The target was a DUF2835 family protein from Nitrospirota.

Target sequence: MPEVRVFLDISAQEFLAYYQGRADAVLARANDGRTVQFPARVLRPFLTRQGIVGEFLIRFDEQQKFVAIQRLHEEAPPSRTSETS

Starting nanobody, numbered sequentially along the chain: QVQLQESGGGLVQAGGSLRLSCAASGRIDRPLLMGWYRQAPGKEREFVATIAKNGLINYADSVKGRFTISRDNAKNTVYLQMNSLKPEDTAVYYCAAREIIRARNFVILLTTGEYWGQGTQVTVSS

Backbone model:
Amino acid sequence: MPEVRVFLDISAQEFLAYYQGRADAVLARANDGRTVQFPARVLRPFLTRQGIVGEFLIRFDEQQKFVAIQRLHEEAPPSRTSETS
Amino acid sequence: QVQLQESGGGLVQAGGSLRLSCAASGRIDRPLLMGWYRQAPGKEREFVATIAKNGLINYADSVKGRFTISRDNAKNTVYLQMNSLKPEDTAVYYCAAREIIRARNFVILLTTGEYWGQGTQVTVSS
Repeated sequence: MPEVRVFLDISAQEFLAYYQGRADAVLARANDGRTVQFPARVLRPFLTRQGIVGEFLIRFDEQQKFVAIQRLHEEAPPSRTSETS
Repeated sequence: QVQLQESGGGLVQAGGSLRLSCAASGRIDRPLLMGWYRQAPGKEREFVATIAKNGLINYADSVKGRFTISRDNAKNTVYLQMNSLKPEDTAVYYCAAREIIRARNFVILLTTGEYWGQGTQVTVSS
């Protein structure tokens, strides 16, 4: 089970005002209820003006050391009222 | 600038219980993730449990179900209730704190603001 899914919703202001150059790690609860820790710096490529928002897949090695992170594309049916697709 | 004061260690027979306390004092400029680590003779220091104000609690697998971490926010104090103690739990237990940024469903640990207590010995005899 070297992979976990986690939903993040970090505002841009929170990330930029407090974390630049000073953040070490993120401790978060994964979708399956496990608590995971991974380097904060790996989130920088995902930062937009809306912050860091979305579901992420995080892989760890057998010693539970961070290996990789990727943003998952949300698969959703079409919706007339949704602002996102 | 943050001081951690531990209490509650001692000698106990296998199957017994102990409760450790750790009070944080001094200048506390940011929220803290607080918790416990332990180091047995000849082994590396290992994680035991952490707790944050947003309800994020984490335990090492080896203590899950036997140890309970809790927090008194008014006193800036965390507790570790250790039940069903085994000789393998024998170690020096350290209180630790890390400065964090609290977010909605997670915390971010900062590169600065790591604090450690002096450690308290827990000895579990068979």

All structures, and every judgement of whether binding rose, fell or held, were computed rather than measured.

## Variant 1: N58L

N58, in the binder's CDR2, rested against target T35. Set against the starting design, the N58L variant was predicted to bind better and became the working design. The leucine kept that contact and also reached target L27, whose nonpolar side chain probably suited it better than an amide.

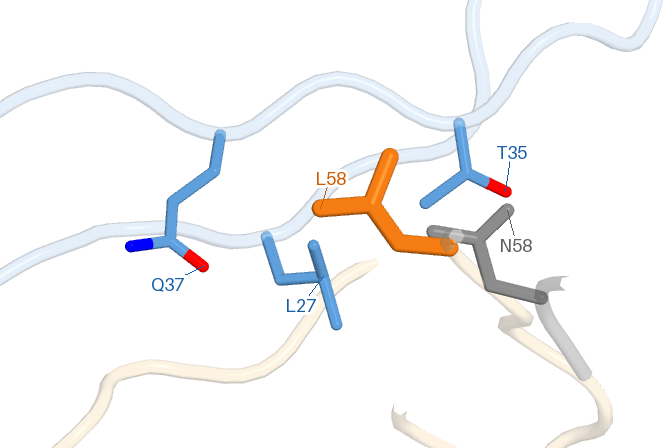
N58L beside target L27, T35 and Q37, with the old side chain gray, the new one orange and target residues blue. Throughout, dashed lines are the polar contacts of just the one model drawn; the text follows the consensus of the predictions, so the two can differ.

## Variant 2: V107L

V107, in CDR3, lay against target L27 and hydrogen-bonded to it backbone to backbone. The V107L variant bound worse in the model. The leucine preserved both interactions, but binder L58 lost touch with target L27, suggesting that the longer side chain crowded a shared surface.

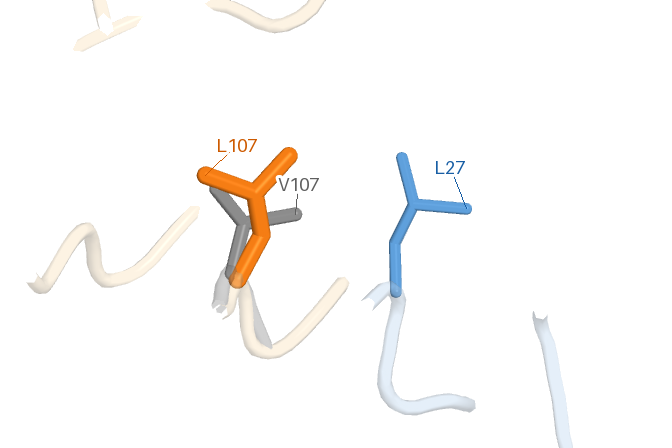
V107L beside target L27.

## Variant 3: L33W/G55E/L58T

L33, in CDR1, touched target L27, the G55 backbone bonded to target R29, and L58 covered target L27 and T35. According to the prediction, this variant bound far worse than the working design. All three new residues only grazed the target, and binder I57 lost its backbone bond to target T35. Looser packing around target L27 was a likely cause, though no single mutation could be blamed.

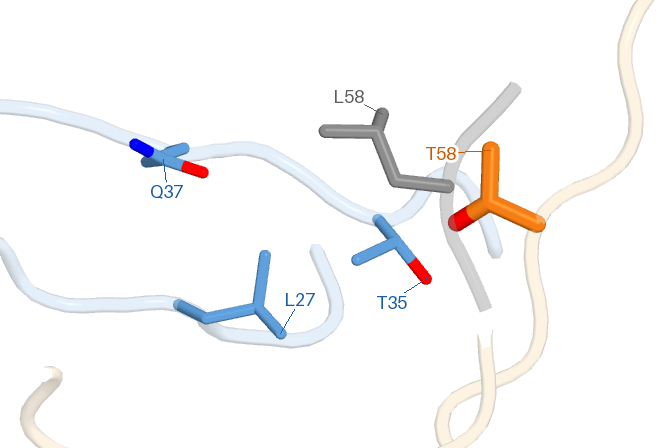
L58T with target L27, T35 and Q37.

## Variant 4: L33V/A103V/N105F

L33 contacted target L27, A103 brushed target E14, and N105 paired its backbone with that of target R29. Compared with the working design, predicted binding was inferior. V103 and F105 held no lasting contact, and the shorter V33 scarcely reached target L27. Losing the backbone pairing may have mattered: a side-chain change can break such a bond by reshaping a loop.

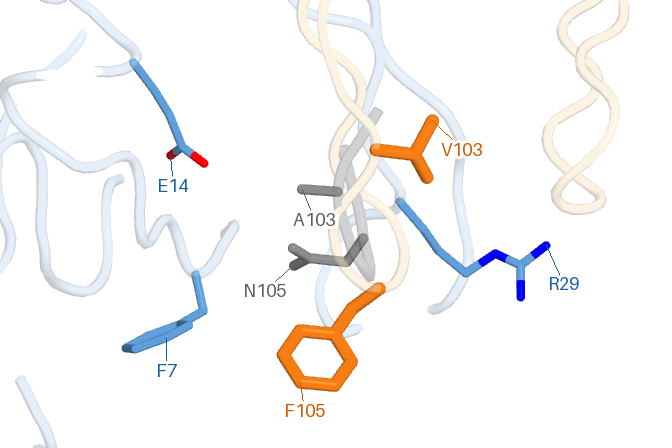
N105F and A103V with target F7, E14 and R29.

## Variant 5: L56G/R104F/I108T

L56 lay across target L27, A28, R29 and T35, and I108 against target E14, F15 and A23, while R104 had no regular partner. The variant was predicted to bind far worse. It could not be placed reliably on the target, so its contacts were unknown. Removing well-packed hydrophobic side chains from both CDR2 and CDR3 was a plausible cause.

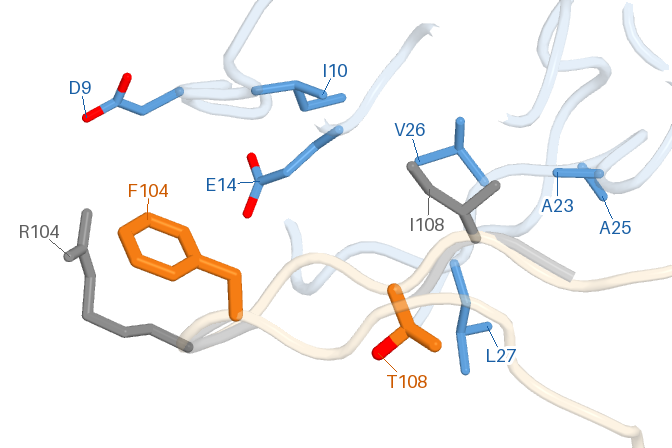
I108T and R104F with target residues including D9, E14 and A23.

## Variant 6: A103L/R104G/I108L

A103 lightly touched target E14, R104 had no stable contact, and I108 sat against target E14, F15 and A23. By the calculation, this variant bound worse than the working design. L103 gained packing against target E14, but L108 only skimmed its neighbours. That site may have preferred the branching of isoleucine, or glycine may have loosened the loop.

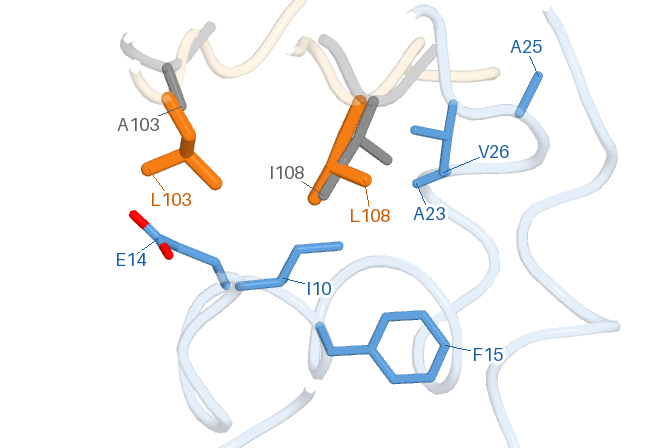
I108L and A103L with target residues including E14, F15 and A23.

## Variant 7: L56Y/L58N/T111P

L56 and L58 covered the patch around target L27 and T35. T111 bonded to the backbone of target R22 and leaned on target R22 and D24. Against the working design, the variant's computed binding was far inferior, and no dependable complex emerged. Proline lacks a backbone NH and could have disrupted the bonding at 111, while L58N undid the earlier gain.

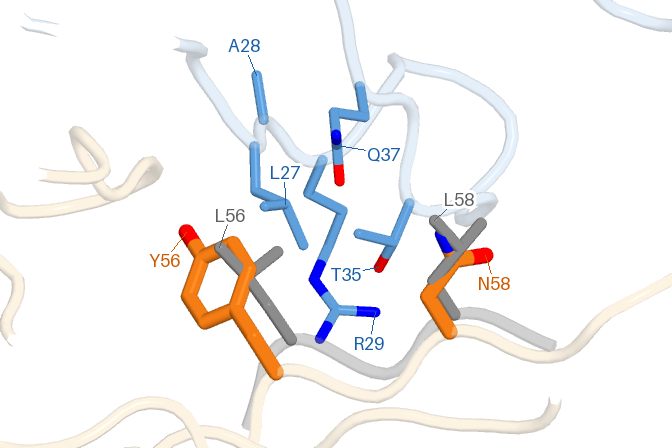
L56Y and L58N with target L27, A28, R29, T35 and Q37.

## Variant 8: R30G/R98K/F106V

R30 sat near the like-charged target R22, R98 formed a salt bridge with target D24, and F106 touched target I10 and A28. The variant was expected to bind worse. V106 still packed there, but K98 did not keep the bridge, and binder N105 lost its backbone bond to target R29. Lysine's positive charge was perhaps not enough without arginine's reach.

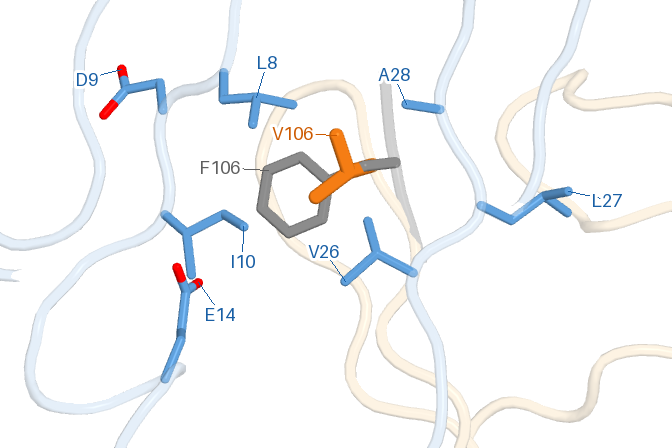
F106V with target residues including I10, V26 and A28.

## Variant 9: L33W/G55W/F106W

L33 met target L27, G55 bonded to target R29, and F106 rested on target I10 and A28. The prediction had this variant binding worse than the working design. The binder shifted, and W106 moved to target R29. Binder R102 gained a salt bridge with target D9, but CDR2 lost packing and backbone bonds. The tryptophans together were probably too bulky for the earlier arrangement.

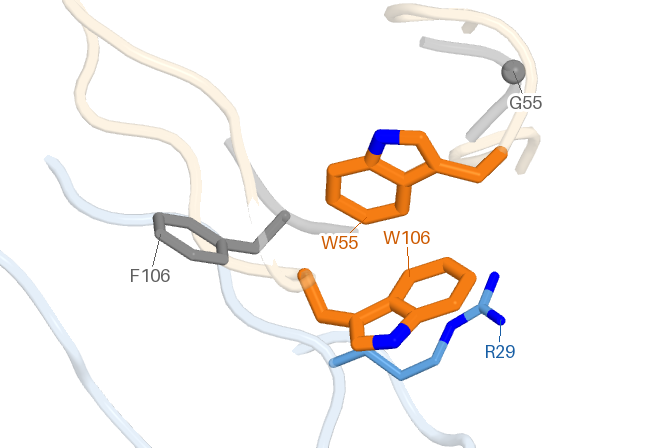
F106W and G55W near target R29, with the old binder laid onto the new pose.

## Variant 10: K53E/A103G/F106Y

K53 had no persistent contact, A103 grazed target E14, and F106 lay on target I10 and A28. Set against the working design, this variant showed far superior predicted binding, and all three mutations were carried forward.

Y106 packed against target L8, D9, I10 and A28, and hydrogen-bonded to target E14 and the backbone of target D9. Tyrosine keeps the aromatic ring and adds a hydroxyl, which suits a nonpolar site with polar edges. It was the likeliest source of the gain, since E53 and G103 held no stable contacts, but it was not tested alone.

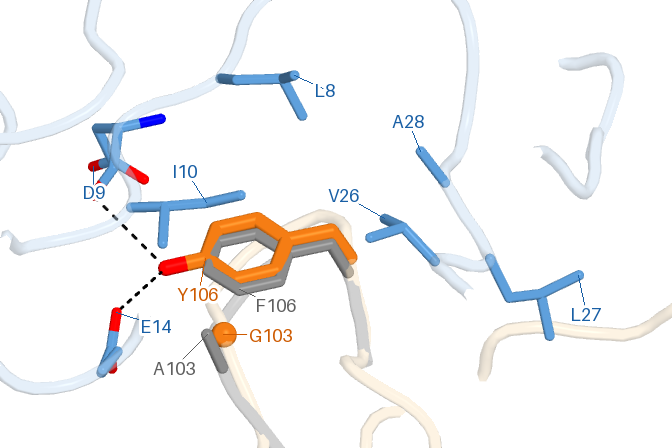
F106Y and A103G with target residues including L8, D9, I10, E14 and A28.

## Variant 11: I57Y/L58I/L110P

The I57 backbone bonded to target T35, L58 leaned on the same residue, and L110 brushed target A17, R22 and A23. The variant bound far worse in the model. Y57 kept the bond and I58 still packed, although binder Y106 lost touch with target L8. These contacts did not explain so large a drop; proline may have strained the backbone between binder L109 and T111.

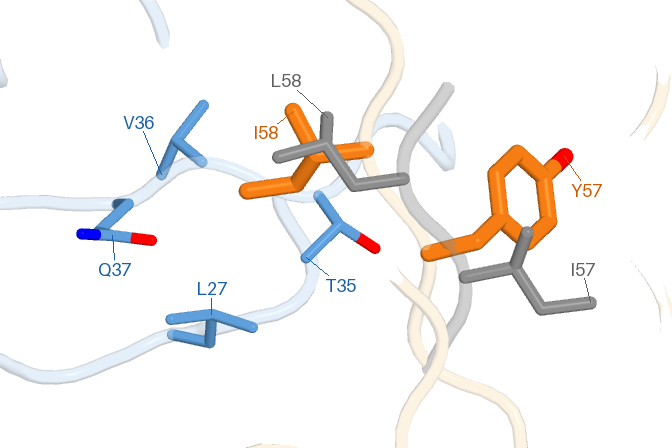
L58I and I57Y with target L27, T35, V36 and Q37.

## Variant 12: R30S/L33P/L58N

R30 lay near target R22, L33 just reached target L27, and L58 contacted target T35. According to the prediction, this variant bound far worse than the working design. Its position on the target was uncertain. Proline may have distorted the end of CDR1, compounding the loss of leucine at 58.

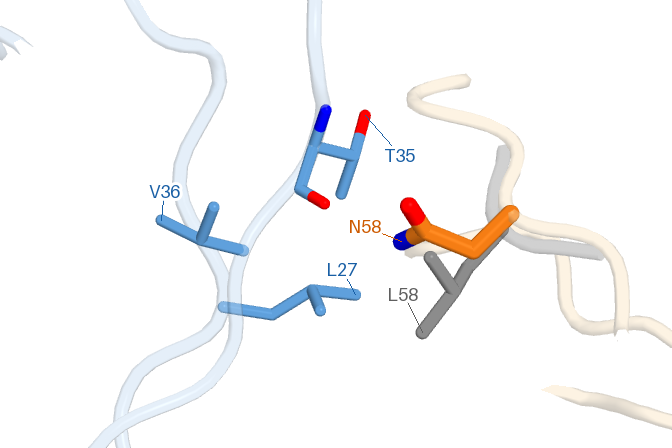
L58N with target L27, T35 and V36, the variant laid onto the earlier design's pose.

## Variant 13: Y106G/V107F/L109W

Y106 occupied the site around target I10, while V107 paired with the target backbone at L27, and L109 at D24 and A25. Modelled binding was far inferior to that of the working design. The binder moved, and although W109 packed widely, including against target F15 and Y18, those backbone pairings vanished. New hydrophobic contact apparently could not replace them and the tyrosine.

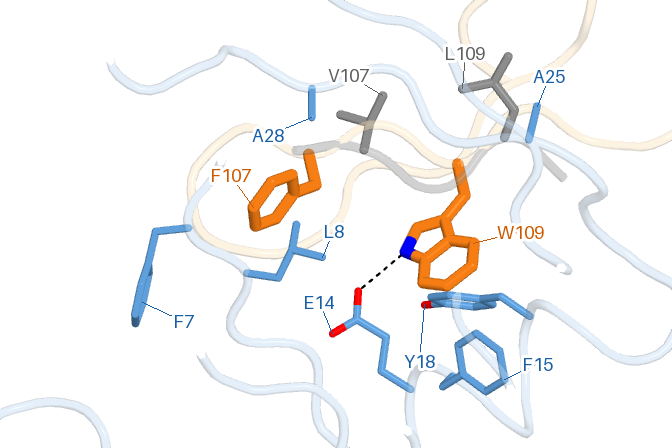
L109W and V107F with target residues including L8, E14, F15, Y18 and A28.

## Variant 14: R30S/A52S/I100T

R30 remained close to target R22, and neither A52 nor I100 consistently touched the target. The variant was predicted to bind better and became the working design. None of the new residues made a lasting contact. Relief of repulsion between the arginines was a plausible but unisolated reason; in variants 8 and 12, which also removed R30, other mutations could have outweighed it.

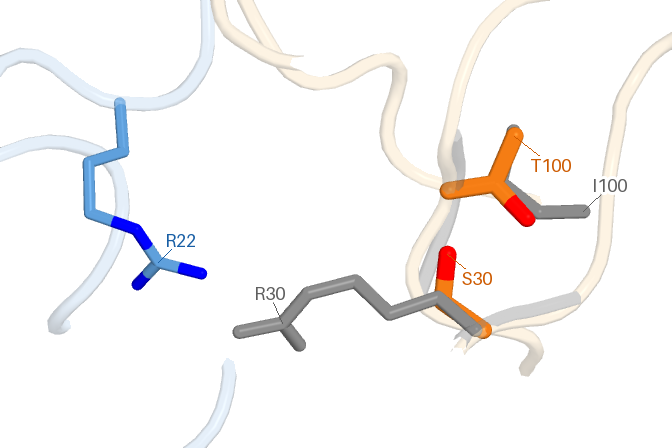
R30S and I100T with target R22.

## Variant 15: T111M

T111 hydrogen-bonded to the target backbone at G21 and R22 and nestled against target R22, A23 and D24. By the prediction, the T111M variant bound worse than the working design. Methionine retained only packing with target R22, and the binder shifted. This target loop seemed to favor a small side chain with a hydroxyl to offer its backbone.

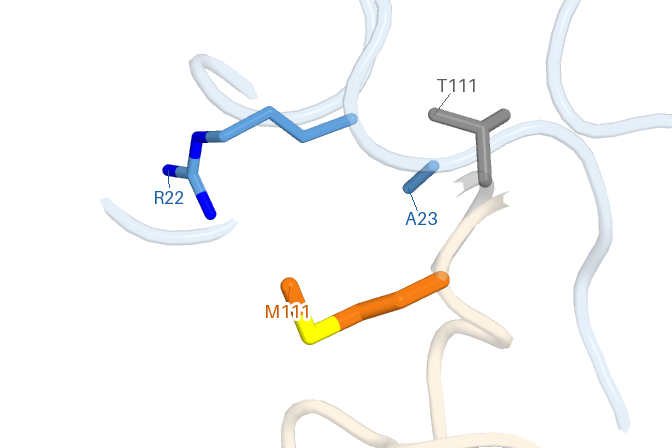
T111M with target R22 and A23, the old binder laid onto the new pose.

## Variant 16: I108F

I108 rested against target E14. Compared with the working design, the I108F variant had far inferior computed binding. F108 instead packed and paired backbones with target L27, while binder Y106 lost its hold on target D9. The ring probably did not fit the isoleucine's space and pushed CDR3 out of register.

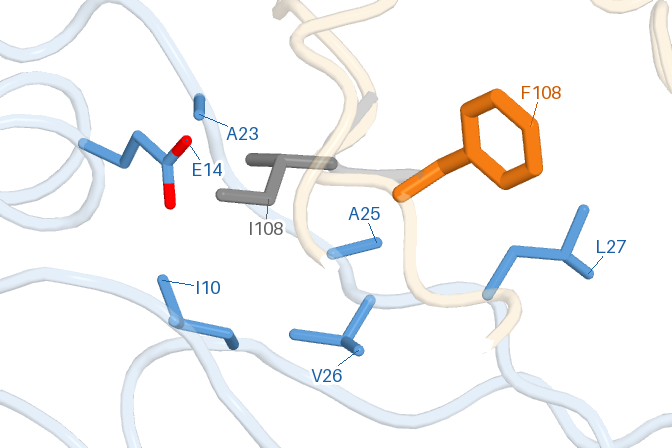
I108F with target residues including I10, E14 and L27.

## Variant 17: G55E/L58W/Y106N

G55 bonded to target R29, L58 touched target L27, and Y106 packed around target I10 while bonding to target D9 and E14. The variant was expected to bind far worse. In a shifted pose, W58 lay on target L27 and Q37, E55 lost its contact, and N106 made only glancing ones. A polar group without the ring seemed insufficient at 106, though losing the glycine may also have hurt.

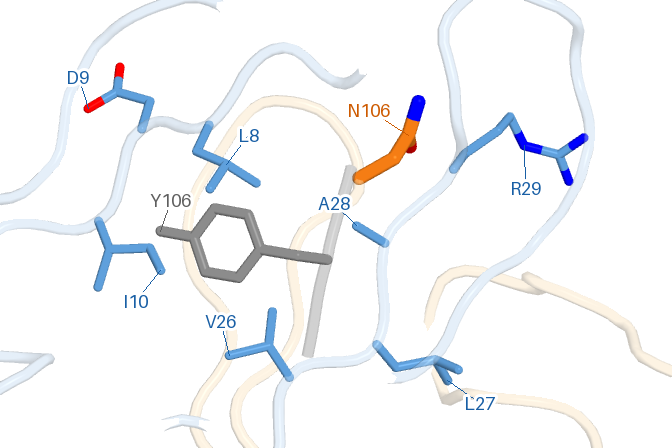
Y106N with target residues including D9, I10, L27, A28 and R29.

## Variant 18: R98G/I101V/Y106F

R98 bridged to target D24, I101 touched target E14, and Y106 bonded to target D9 and E14. According to the model, this variant bound far worse than the working design. V101 still packed, but the salt bridge disappeared and F106 kept only its contact with target I10 and A28. The result fitted a role for both the arginine and the tyrosine hydroxyl, without separating them.

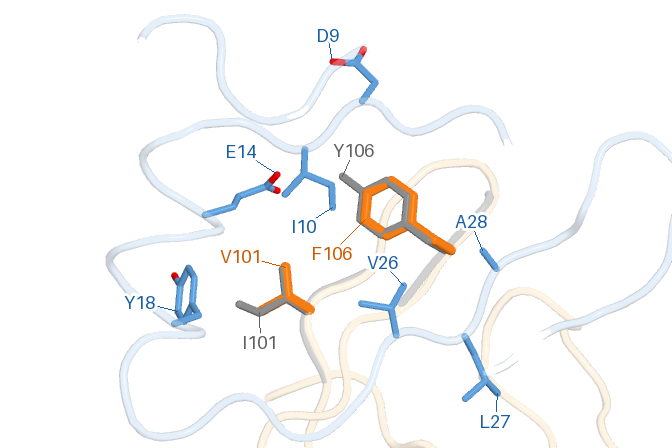
Y106F and I101V with target residues including D9, I10, E14, Y18 and A28.

## The resulting design

The best design was variant 14, which carried R30S/A52S/K53E/N58L/I100T/A103G/F106Y and was predicted to bind far better than the start.

Final sequence: QVQLQESGGGLVQAGGSLRLSCAASGRIDSPLLMGWYRQAPGKEREFVATISENGLILYADSVKGRFTISRDNAKNTVYLQMNSLKPEDTAVYYCAARETIRGRNYVILLTTGEYWGQGTQVTVSS

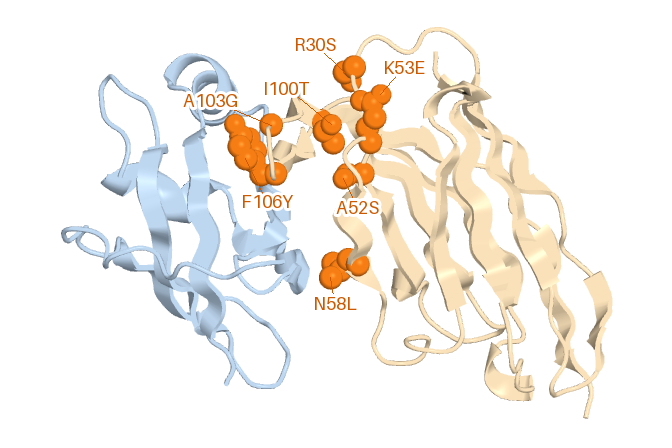
The final complex, with the target pale blue, the binder pale orange and side chains that differ from the start as orange spheres.

The predictions favored a CDR3 that paired with the target backbone through binder N105, V107, L109 and T111. Along this stretch they preferred tyrosine at 106, for packing and hydrogen bonding together, and compact β-branched residues nearby: valine at 107, isoleucine at 108 and threonine at 111.

Around that core, they favored leucines at binder 56 and 58 over target L27, glycine at 55, arginine at 98 opposite target D24, and perhaps no positive charge at 30. Of these, only leucine at 58 was tested alone. They disfavored larger side chains at 107, 108 and 111, along with combinations that put proline at 33, 110 or 111 or stripped position 106 of its ring or hydroxyl.